# A nanobody against an SCP2 domain-containing protein

Our starting design was a nanobody, modeled against one face of an SCP2 domain-containing protein from Nitrospirota.

Target: MKPTTIGEFFQSLPASLDRDAAEDVTVVYQFDLSGTQGGQYSVQVKDGACTVQAGAHADPQVTISMAGDDCLKLLNGKLNVPASVMTGRLRVSGDMGLAMQLKSLFPTLGA

Starting nanobody: QVQLQESGGGLVQAGGSLRLSCAASGNISSIYIMGWYRQAPGKEREFVAAIARDGGTYYADSVKGRFTISRDNAKNTVYLQMNSLKPEDTAVYYCASQQKEYWGQGTQVTVSS

The predicted pose of the binder on its target:
Amino acid sequence: MKPTTIGEFFQSLPASLDRDAAEDVTVVYQFDLSGTQGGQYSVQVKDGACTVQAGAHADPQVTISMAGDDCLKLLNGKLNVPASVMTGRLRVSGDMGLAMQLKSLFPTLGA
Amino acid sequence: QVQLQESGGGLVQAGGSLRLSCAASGNISSIYIMGWYRQAPGKEREFVAAIARDGGTYYADSVKGRFTISRDNAKNTVYLQMNSLKPEDTAVYYCASQQKEYWGQGTQVTVSS
């Protein structure tokens, strides 16, 4: 499924979790998106499962910040993740190693 | 603290080659992406190439096919092999880490016609 809005993306995200990659992983990702496709979403991975909530989590291990329109482009394969991180178009606060693990946890990102 | 140290710049004739090196030292365990920017006189600093710890590479269109970025993780060193150099490649080349957090001091590359 190729989402056309940020809400559609986050609604579909739990179903895309690679459960083998999520084994023994405990992490909260916070997405802070700006602009017209903006919003705040937290993604919790724990016990081989993923839950998504709108809003800000009190204690995320990783915060990912970017324009919401850029996030949609990235999710549709129109932006390269490492290049976006290199240039600051996608900003990461917290554990960069856990941020880089997102692709393993959700292998359909950018497909 | 992270230090980035460039080397390998110099003067070369058009069509020639140079290899730049960037050695990283200090608290480098959190650095997953390194790369190169360049700045020609009177111009803004522009992205050239980047390499991720897993070996993924990314190039600006203007250098694609001529430049190759590589990484030696054991030496914490990133290389930029620059082939088929043109006068418009003349610039100060800067090594940088992800999110432009750390920068080297730059190394001059001059390509004569």

All structures and binding effects here were computed, and none was tested experimentally. Numbering runs sequentially along each chain, without an antibody scheme.

The nanobody sat over a largely hydrophobic, helical patch. Its I33, Y37, F47 and A50 surrounded the target's M86, while its Y32 lay across the target's M96, G97 and M100. In CDR3, Q99 hydrogen-bonded to the target backbone at V85, M86 and V92. Each mutant was built on, and compared with, the best design so far, the working design.

## 1. Y32N+A96L+Q98D

Taking on Y32N+A96L+Q98D cost the binder predicted affinity. Its Y32 and Q98 had both rested against the target's M96, and its A96 had grazed the target's M86. Shorter, polar side chains may have covered M96 poorly, but the mutant could not be placed reliably, and no substitution could be singled out.

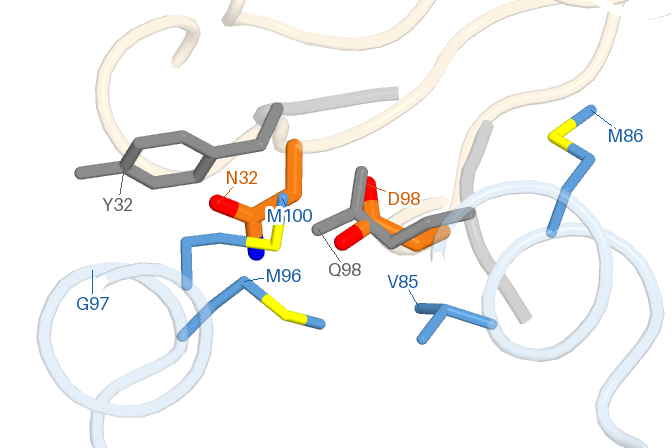
Y32N+Q98D laid onto the earlier pose near the target's M96, G97 and M100, with old side chains gray, new ones orange and target residues blue. Only one of the repeated predictions is pictured each time, with dashes for its possible hydrogen bonds; the text goes by what most predictions agree on, which may be fewer bonds.

## 2. S97F

For S97F, the affinity forecast pointed down. The binder's small CDR3 serine had only brushed the target's M86. A bulky ring might have disturbed the loop, though the pose was too uncertain to tell.

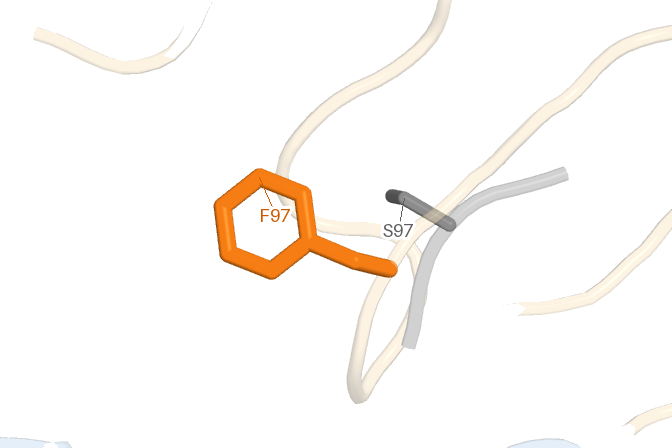
S97F, with no target residue close enough to draw.

## 3. I33L

The I33L mutant was predicted to bind more weakly than the working design. In CDR1, I33 had nestled against the target's P82, V85 and M86, and with leucine no dependable pose emerged. Leucine is similarly hydrophobic but branches farther from the backbone, so shape probably mattered here.

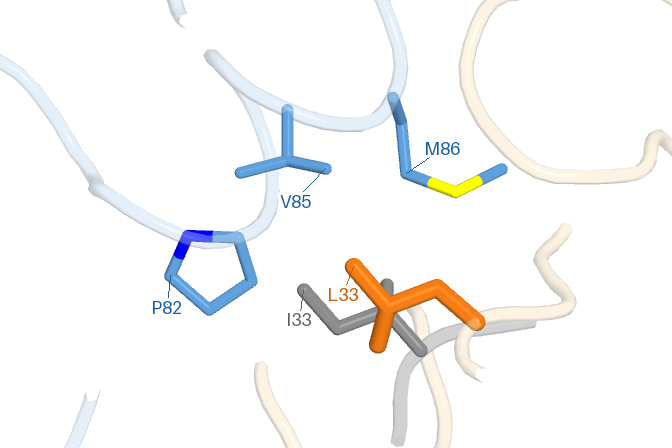
I33L beside the target's P82, V85 and M86.

## 4. Y58V

We would expect Y58V to hold the target less tightly. The CDR2 tyrosine had leaned on the target's N80 and P82. Valine offers neither its reach nor a polar group for N80, a possible explanation, although the mutant's placement was unresolved.

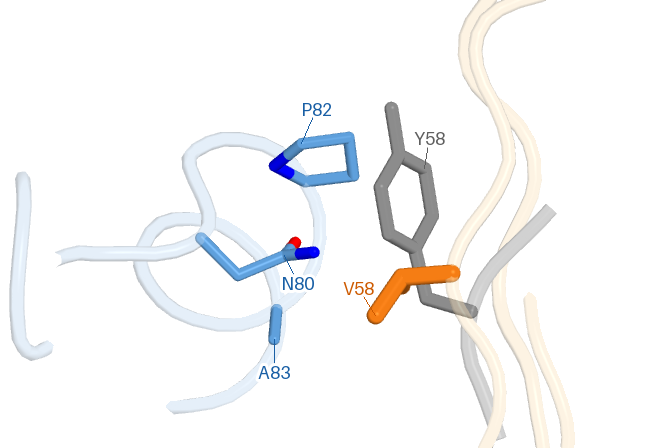
Y58V near the target's N80, P82 and A83.

## 5. S97G

Where S97G was made, computed affinity slipped, and the binding geometry became uncertain. Serine's faint contact with the target's M86 hardly explained that. Since both enlarging and removing the side chain had hurt, serine may have helped shape CDR3.

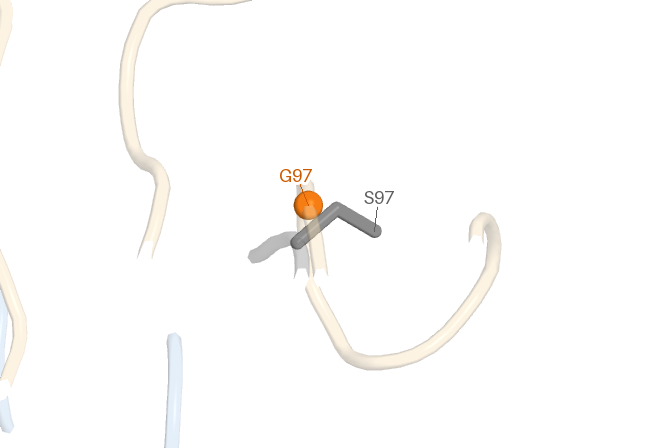
S97G, with no target residue within drawing range.

## 6. S30N+Y32W+A50G

When introduced together, S30N+Y32W+A50G impaired predicted binding. The binder's S30 had skimmed the target's M96, and its A50 had met M86. Glycine removed that methyl group, while tryptophan put a larger ring where Y32 had fitted. Either could have mattered, but no trustworthy pose was obtained.

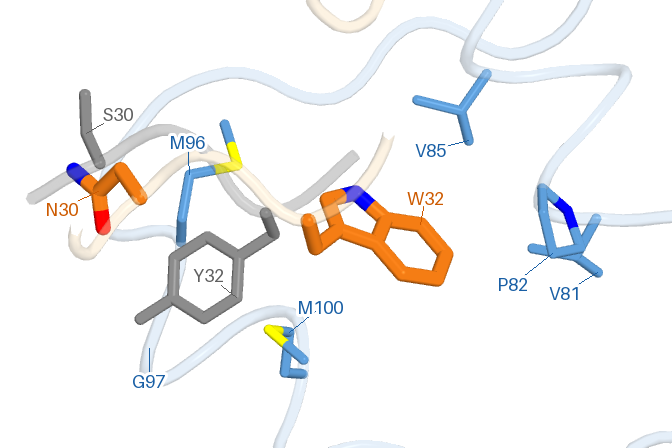
Y32W+S30N near the target's P82, V85, M96, G97 and M100.

## 7. Y32Q+A96I+S97L

With Y32Q+A96I+S97L, the modeled result was a large loss of binding. The binder gave up its ring over the target's M96, G97 and M100, and two small CDR3 residues at the fringe of M86 became bulky. Lost packing and crowding were both plausible, with no settled pose to distinguish them.

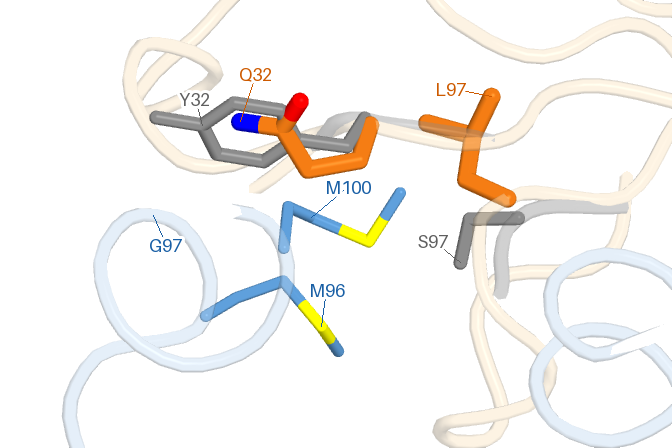
Y32Q+S97L laid onto the earlier pose by the target's M96, G97 and M100.

## 8. Y32S

The affinity estimate for Y32S went down. This time the binder's position 32 changed alone, and its placement again became unreliable. Serine kept a hydroxyl but lost the ring, suggesting that the target's two methionines and the exposed backbone at G97 favored a broad, flat partner.

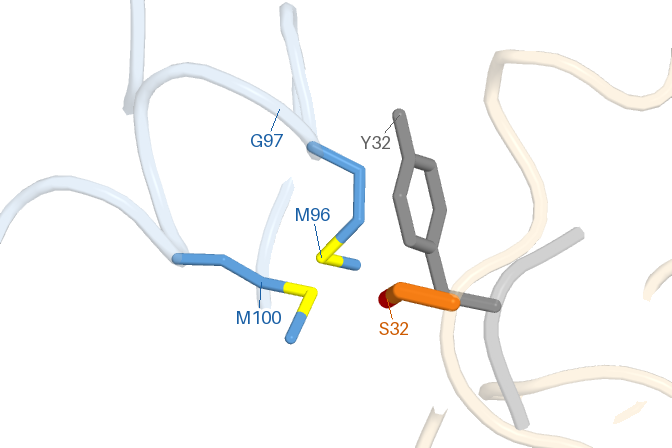
Y32S facing the target's M96, G97 and M100.

## 9. S30T

The S30T mutant was predicted to bind more strongly than the working design, and replaced it. Threonine, like serine, made only glancing contact with the target's M96, but the binder's A52 now met the target's P82. The extra methyl may have acted indirectly, by adjusting how the nanobody sat.

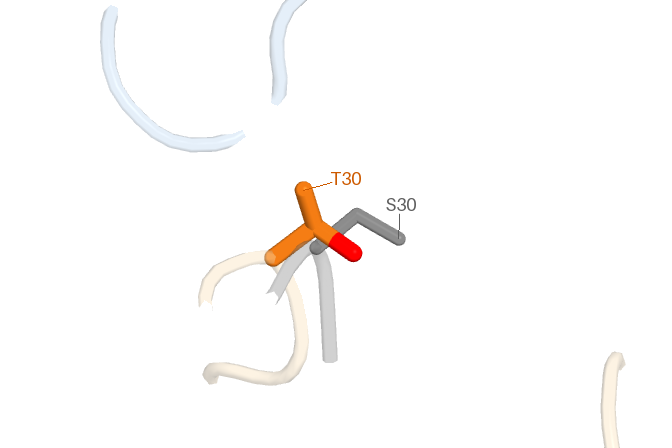
S30T, with no target residue near enough to appear.

## 10. Y58W

We would expect Y58W to bind far more weakly. In the new working design, the binder's Y58 lay against the target's N80 and A83. The larger indole may not have fitted this edge of the site, though the model offered no firm arrangement.

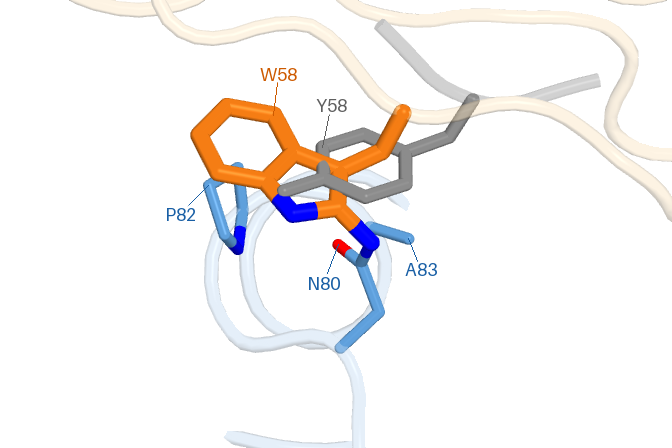
Y58W alongside the target's N80, P82 and A83.

## 11. T30G+G56E+T57S

Where T30G+G56E+T57S was made, predicted affinity climbed, and all three substitutions were carried forward. The binder's positions 56 and 57 had lacked any steady target contact. Now E56 rested on the target's P82 and formed a salt bridge with K103, while S57 made a backbone hydrogen bond to N80. The binder's G30 still only grazed the target's M96.

The binder's A50 gained contact with P82 as A52 lost its hold there. Its Q99 also lost the backbone bond to V85, and its K100 eased away from T87. The new polar links plausibly outweighed those losses, but the credit belonged to the set.

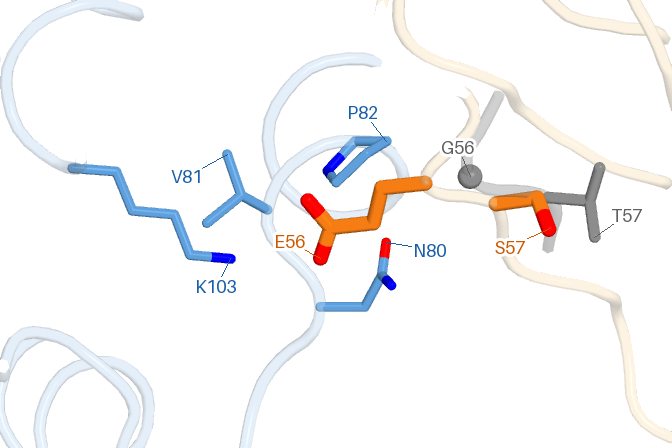
G56E+T57S with the target's N80, V81, P82 and K103.

## 12. A52F

When introduced into this binder, A52F severely impaired modeled binding. Alanine had lightly touched the target's P82 and M100, and phenylalanine pressed against both. The binder's Q99 gained backbone bonds to V85 and M86, and its K100 regained T87.

However, the binder's A50 lost P82, S57 lost its bond to N80, and Q99 lost M96. The ring may have wedged CDR2 out of position, so added contact did not mean a better fit.

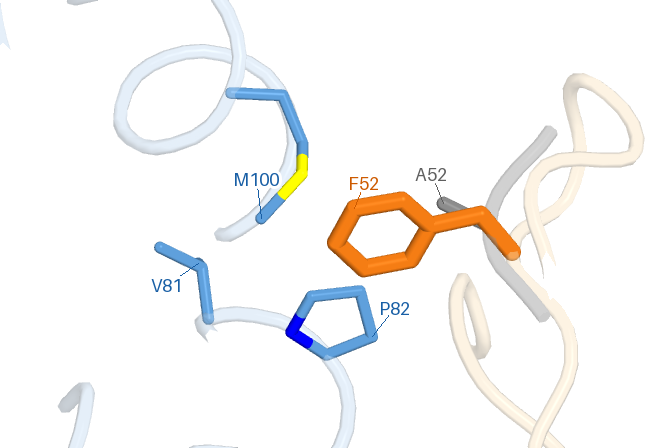
A52F against the target's V81, P82 and M100.

## 13. G30E+Y32D+E56T

Taking on G30E+Y32D+E56T brought a steep fall in predicted binding and left the pose in doubt. Two carboxylates arrived near the target's nonpolar M96, one replacing the binder's tyrosine ring. Threonine also could not supply E56's salt bridge to the target's K103. Any of these could have contributed.

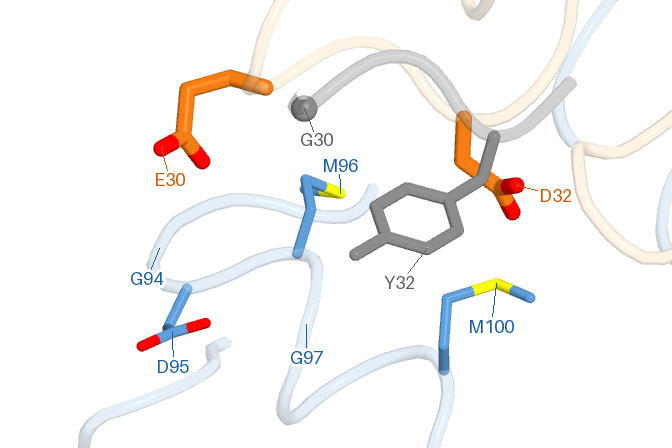
Y32D+G30E near the target's D95, M96, G97 and M100.

## 14. Y32K+S57N+S97H

For Y32K+S57N+S97H, the affinity forecast dropped sharply, with no convincing pose. Lysine put a charge where the binder's Y32 had covered methionines, and histidine enlarged its position 97. Asparagine replaced the serine bonded to the target's N80, although a backbone bond need not depend on the side chain. The individual costs remained unknown.

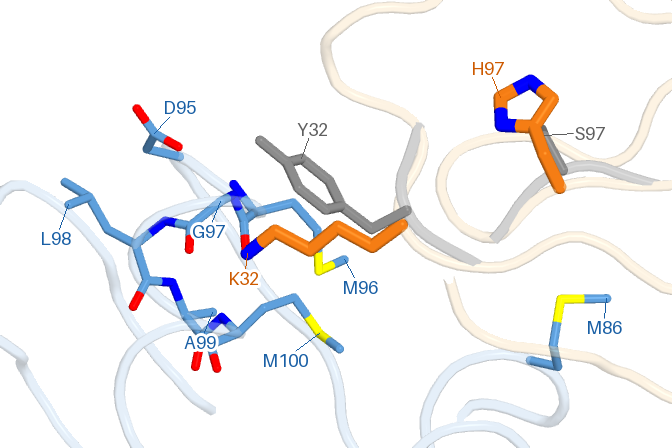
Y32K+S97H laid onto the earlier pose near the target's M86, M96, G97 and M100.

## 15. Y58D

The Y58D mutant was predicted to bind more strongly, and became the working design. Tyrosine had touched the target's N80 and A83, whereas aspartate kept only N80. Since valine and tryptophan had both hurt in earlier backgrounds, a compact, polar group may have suited this loop asparagine. No new hydrogen bond appeared to confirm that reading.

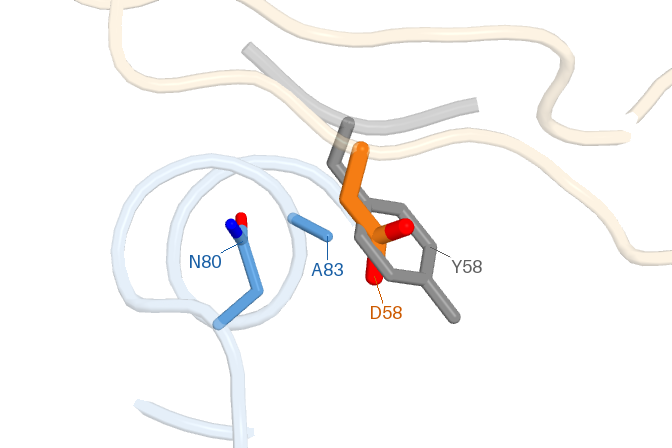
Y58D next to the target's N80 and A83.

## 16. G30P+Y32T+Q98I

We would expect G30P+Y32T+Q98I to bind much less tightly. All three binder positions had bordered the target's M96. Proline restricts the backbone, threonine lacks tyrosine's broad face, and isoleucine is branched where glutamine is slender. With the complex poorly defined, these remained candidate explanations.

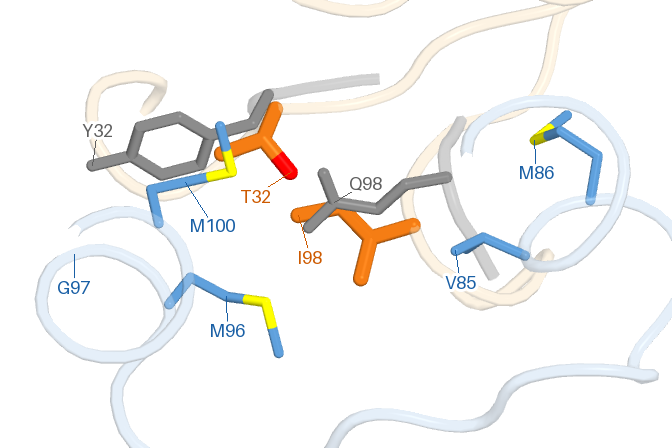
Y32T+Q98I near the target's V85, M86, M96, G97 and M100.

## 17. D58Y+Q98E+K100L

Where D58Y+Q98E+K100L was made, computed affinity plunged. The restored tyrosine again reached the target's A83 as well as N80, and the binder's E98 added V85 to its M96 contact. The binder's K100 had only skimmed M86 and T87, whereas L100 formed a backbone bond with M86. Its Q99 regained one with V85.

Meanwhile, the binder's Y37 lost its hydrogen bond to the M86 backbone, and Q99 stopped packing against V92 and M96. Those losses, a charge beside hydrophobic residues, and the reversal of a favorable substitution could all have played a part.

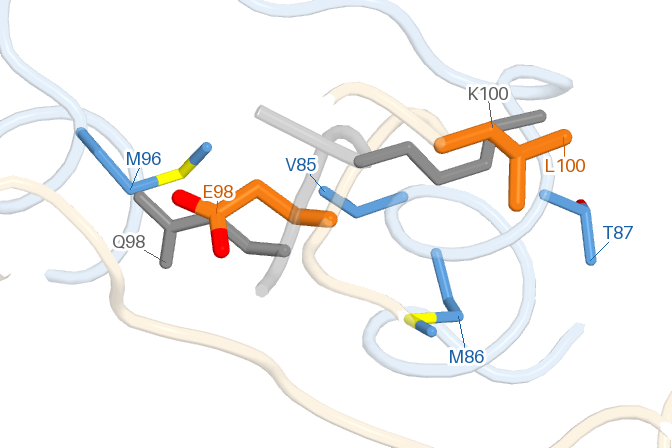
Q98E+K100L with the target's V85, M86, T87 and M96.

## 18. Y32A

When introduced alone, Y32A weakened predicted binding. The binder's alanine only brushed the target's M96 and M100 and no longer reached G97. As with serine, the likely cost was the loss of the ring's packing surface.

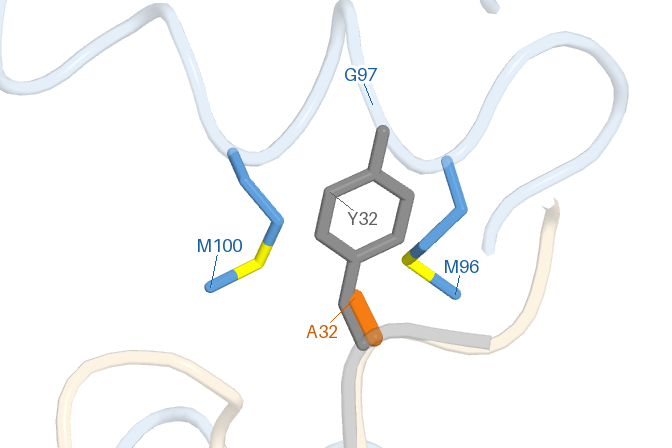
Y32A opposite the target's M96, G97 and M100.

## 19. G35N

With G35N, the modeled result was a major loss of binding. The binder's glycine had sat just within reach of the target's M86. Asparagine may have pushed a polar amide into space the methionine needed, though the mutant could not be positioned with confidence.

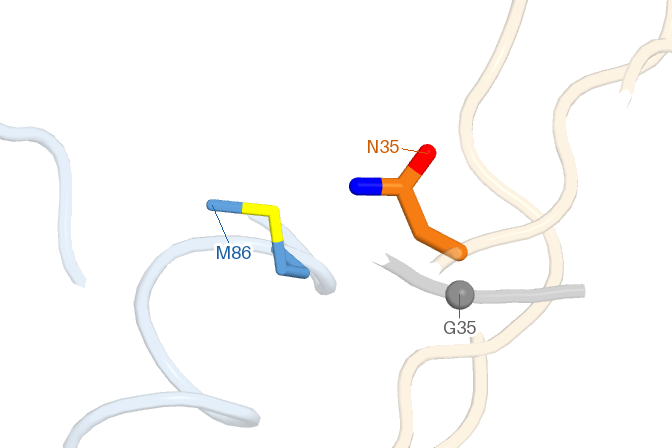
G35N near the target's M86.

## What the predictions favored

The best design came from mutant 15 and differed from the start by S30G+G56E+T57S+Y58D. It was predicted to bind far better than the starting nanobody, with a confidently modeled interface.

Final nanobody: QVQLQESGGGLVQAGGSLRLSCAASGNISGIYIMGWYRQAPGKEREFVAAIARDGESDYADSVKGRFTISRDNAKNTVYLQMNSLKPEDTAVYYCASQQKEYWGQGTQVTVSS

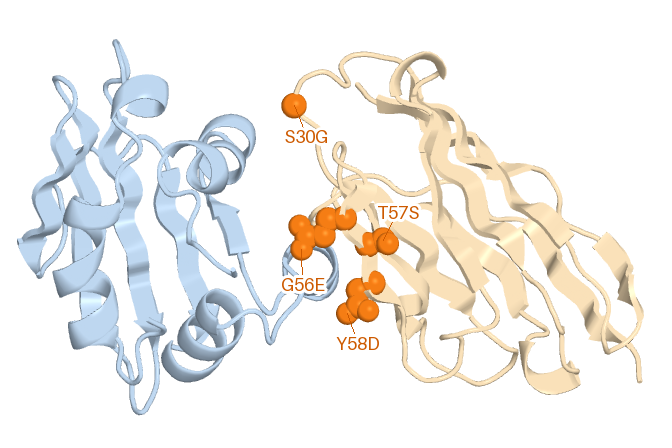
The final complex, with the target pale blue, the binder pale orange and side chains that differ from the start as orange spheres.

The predictions favored a close hydrophobic fit around the target's P82, V85 and M86, supplied by the binder's I33, Y37, F47 and A50, with Y37 also bonding to the M86 backbone. They favored tyrosine at binder position 32, over the target's M96, G97 and M100, although only serine and alanine were tried there in isolation. In CDR3, two glutamines lay against the target's M96, and Q99 also packed against V85 and V92 and bonded to the V92 backbone.

At the rim, the models preferred polar CDR2 residues: E56 paired with the target's K103, and S57 and D58 beside its N80. They disfavored added bulk at binder positions 35 and 52, leucine at 33, valine or tryptophan at 58, and trading S97 for glycine or phenylalanine. The predicted recipe was to preserve the snug hydrophobic center and add polar partners around its edge.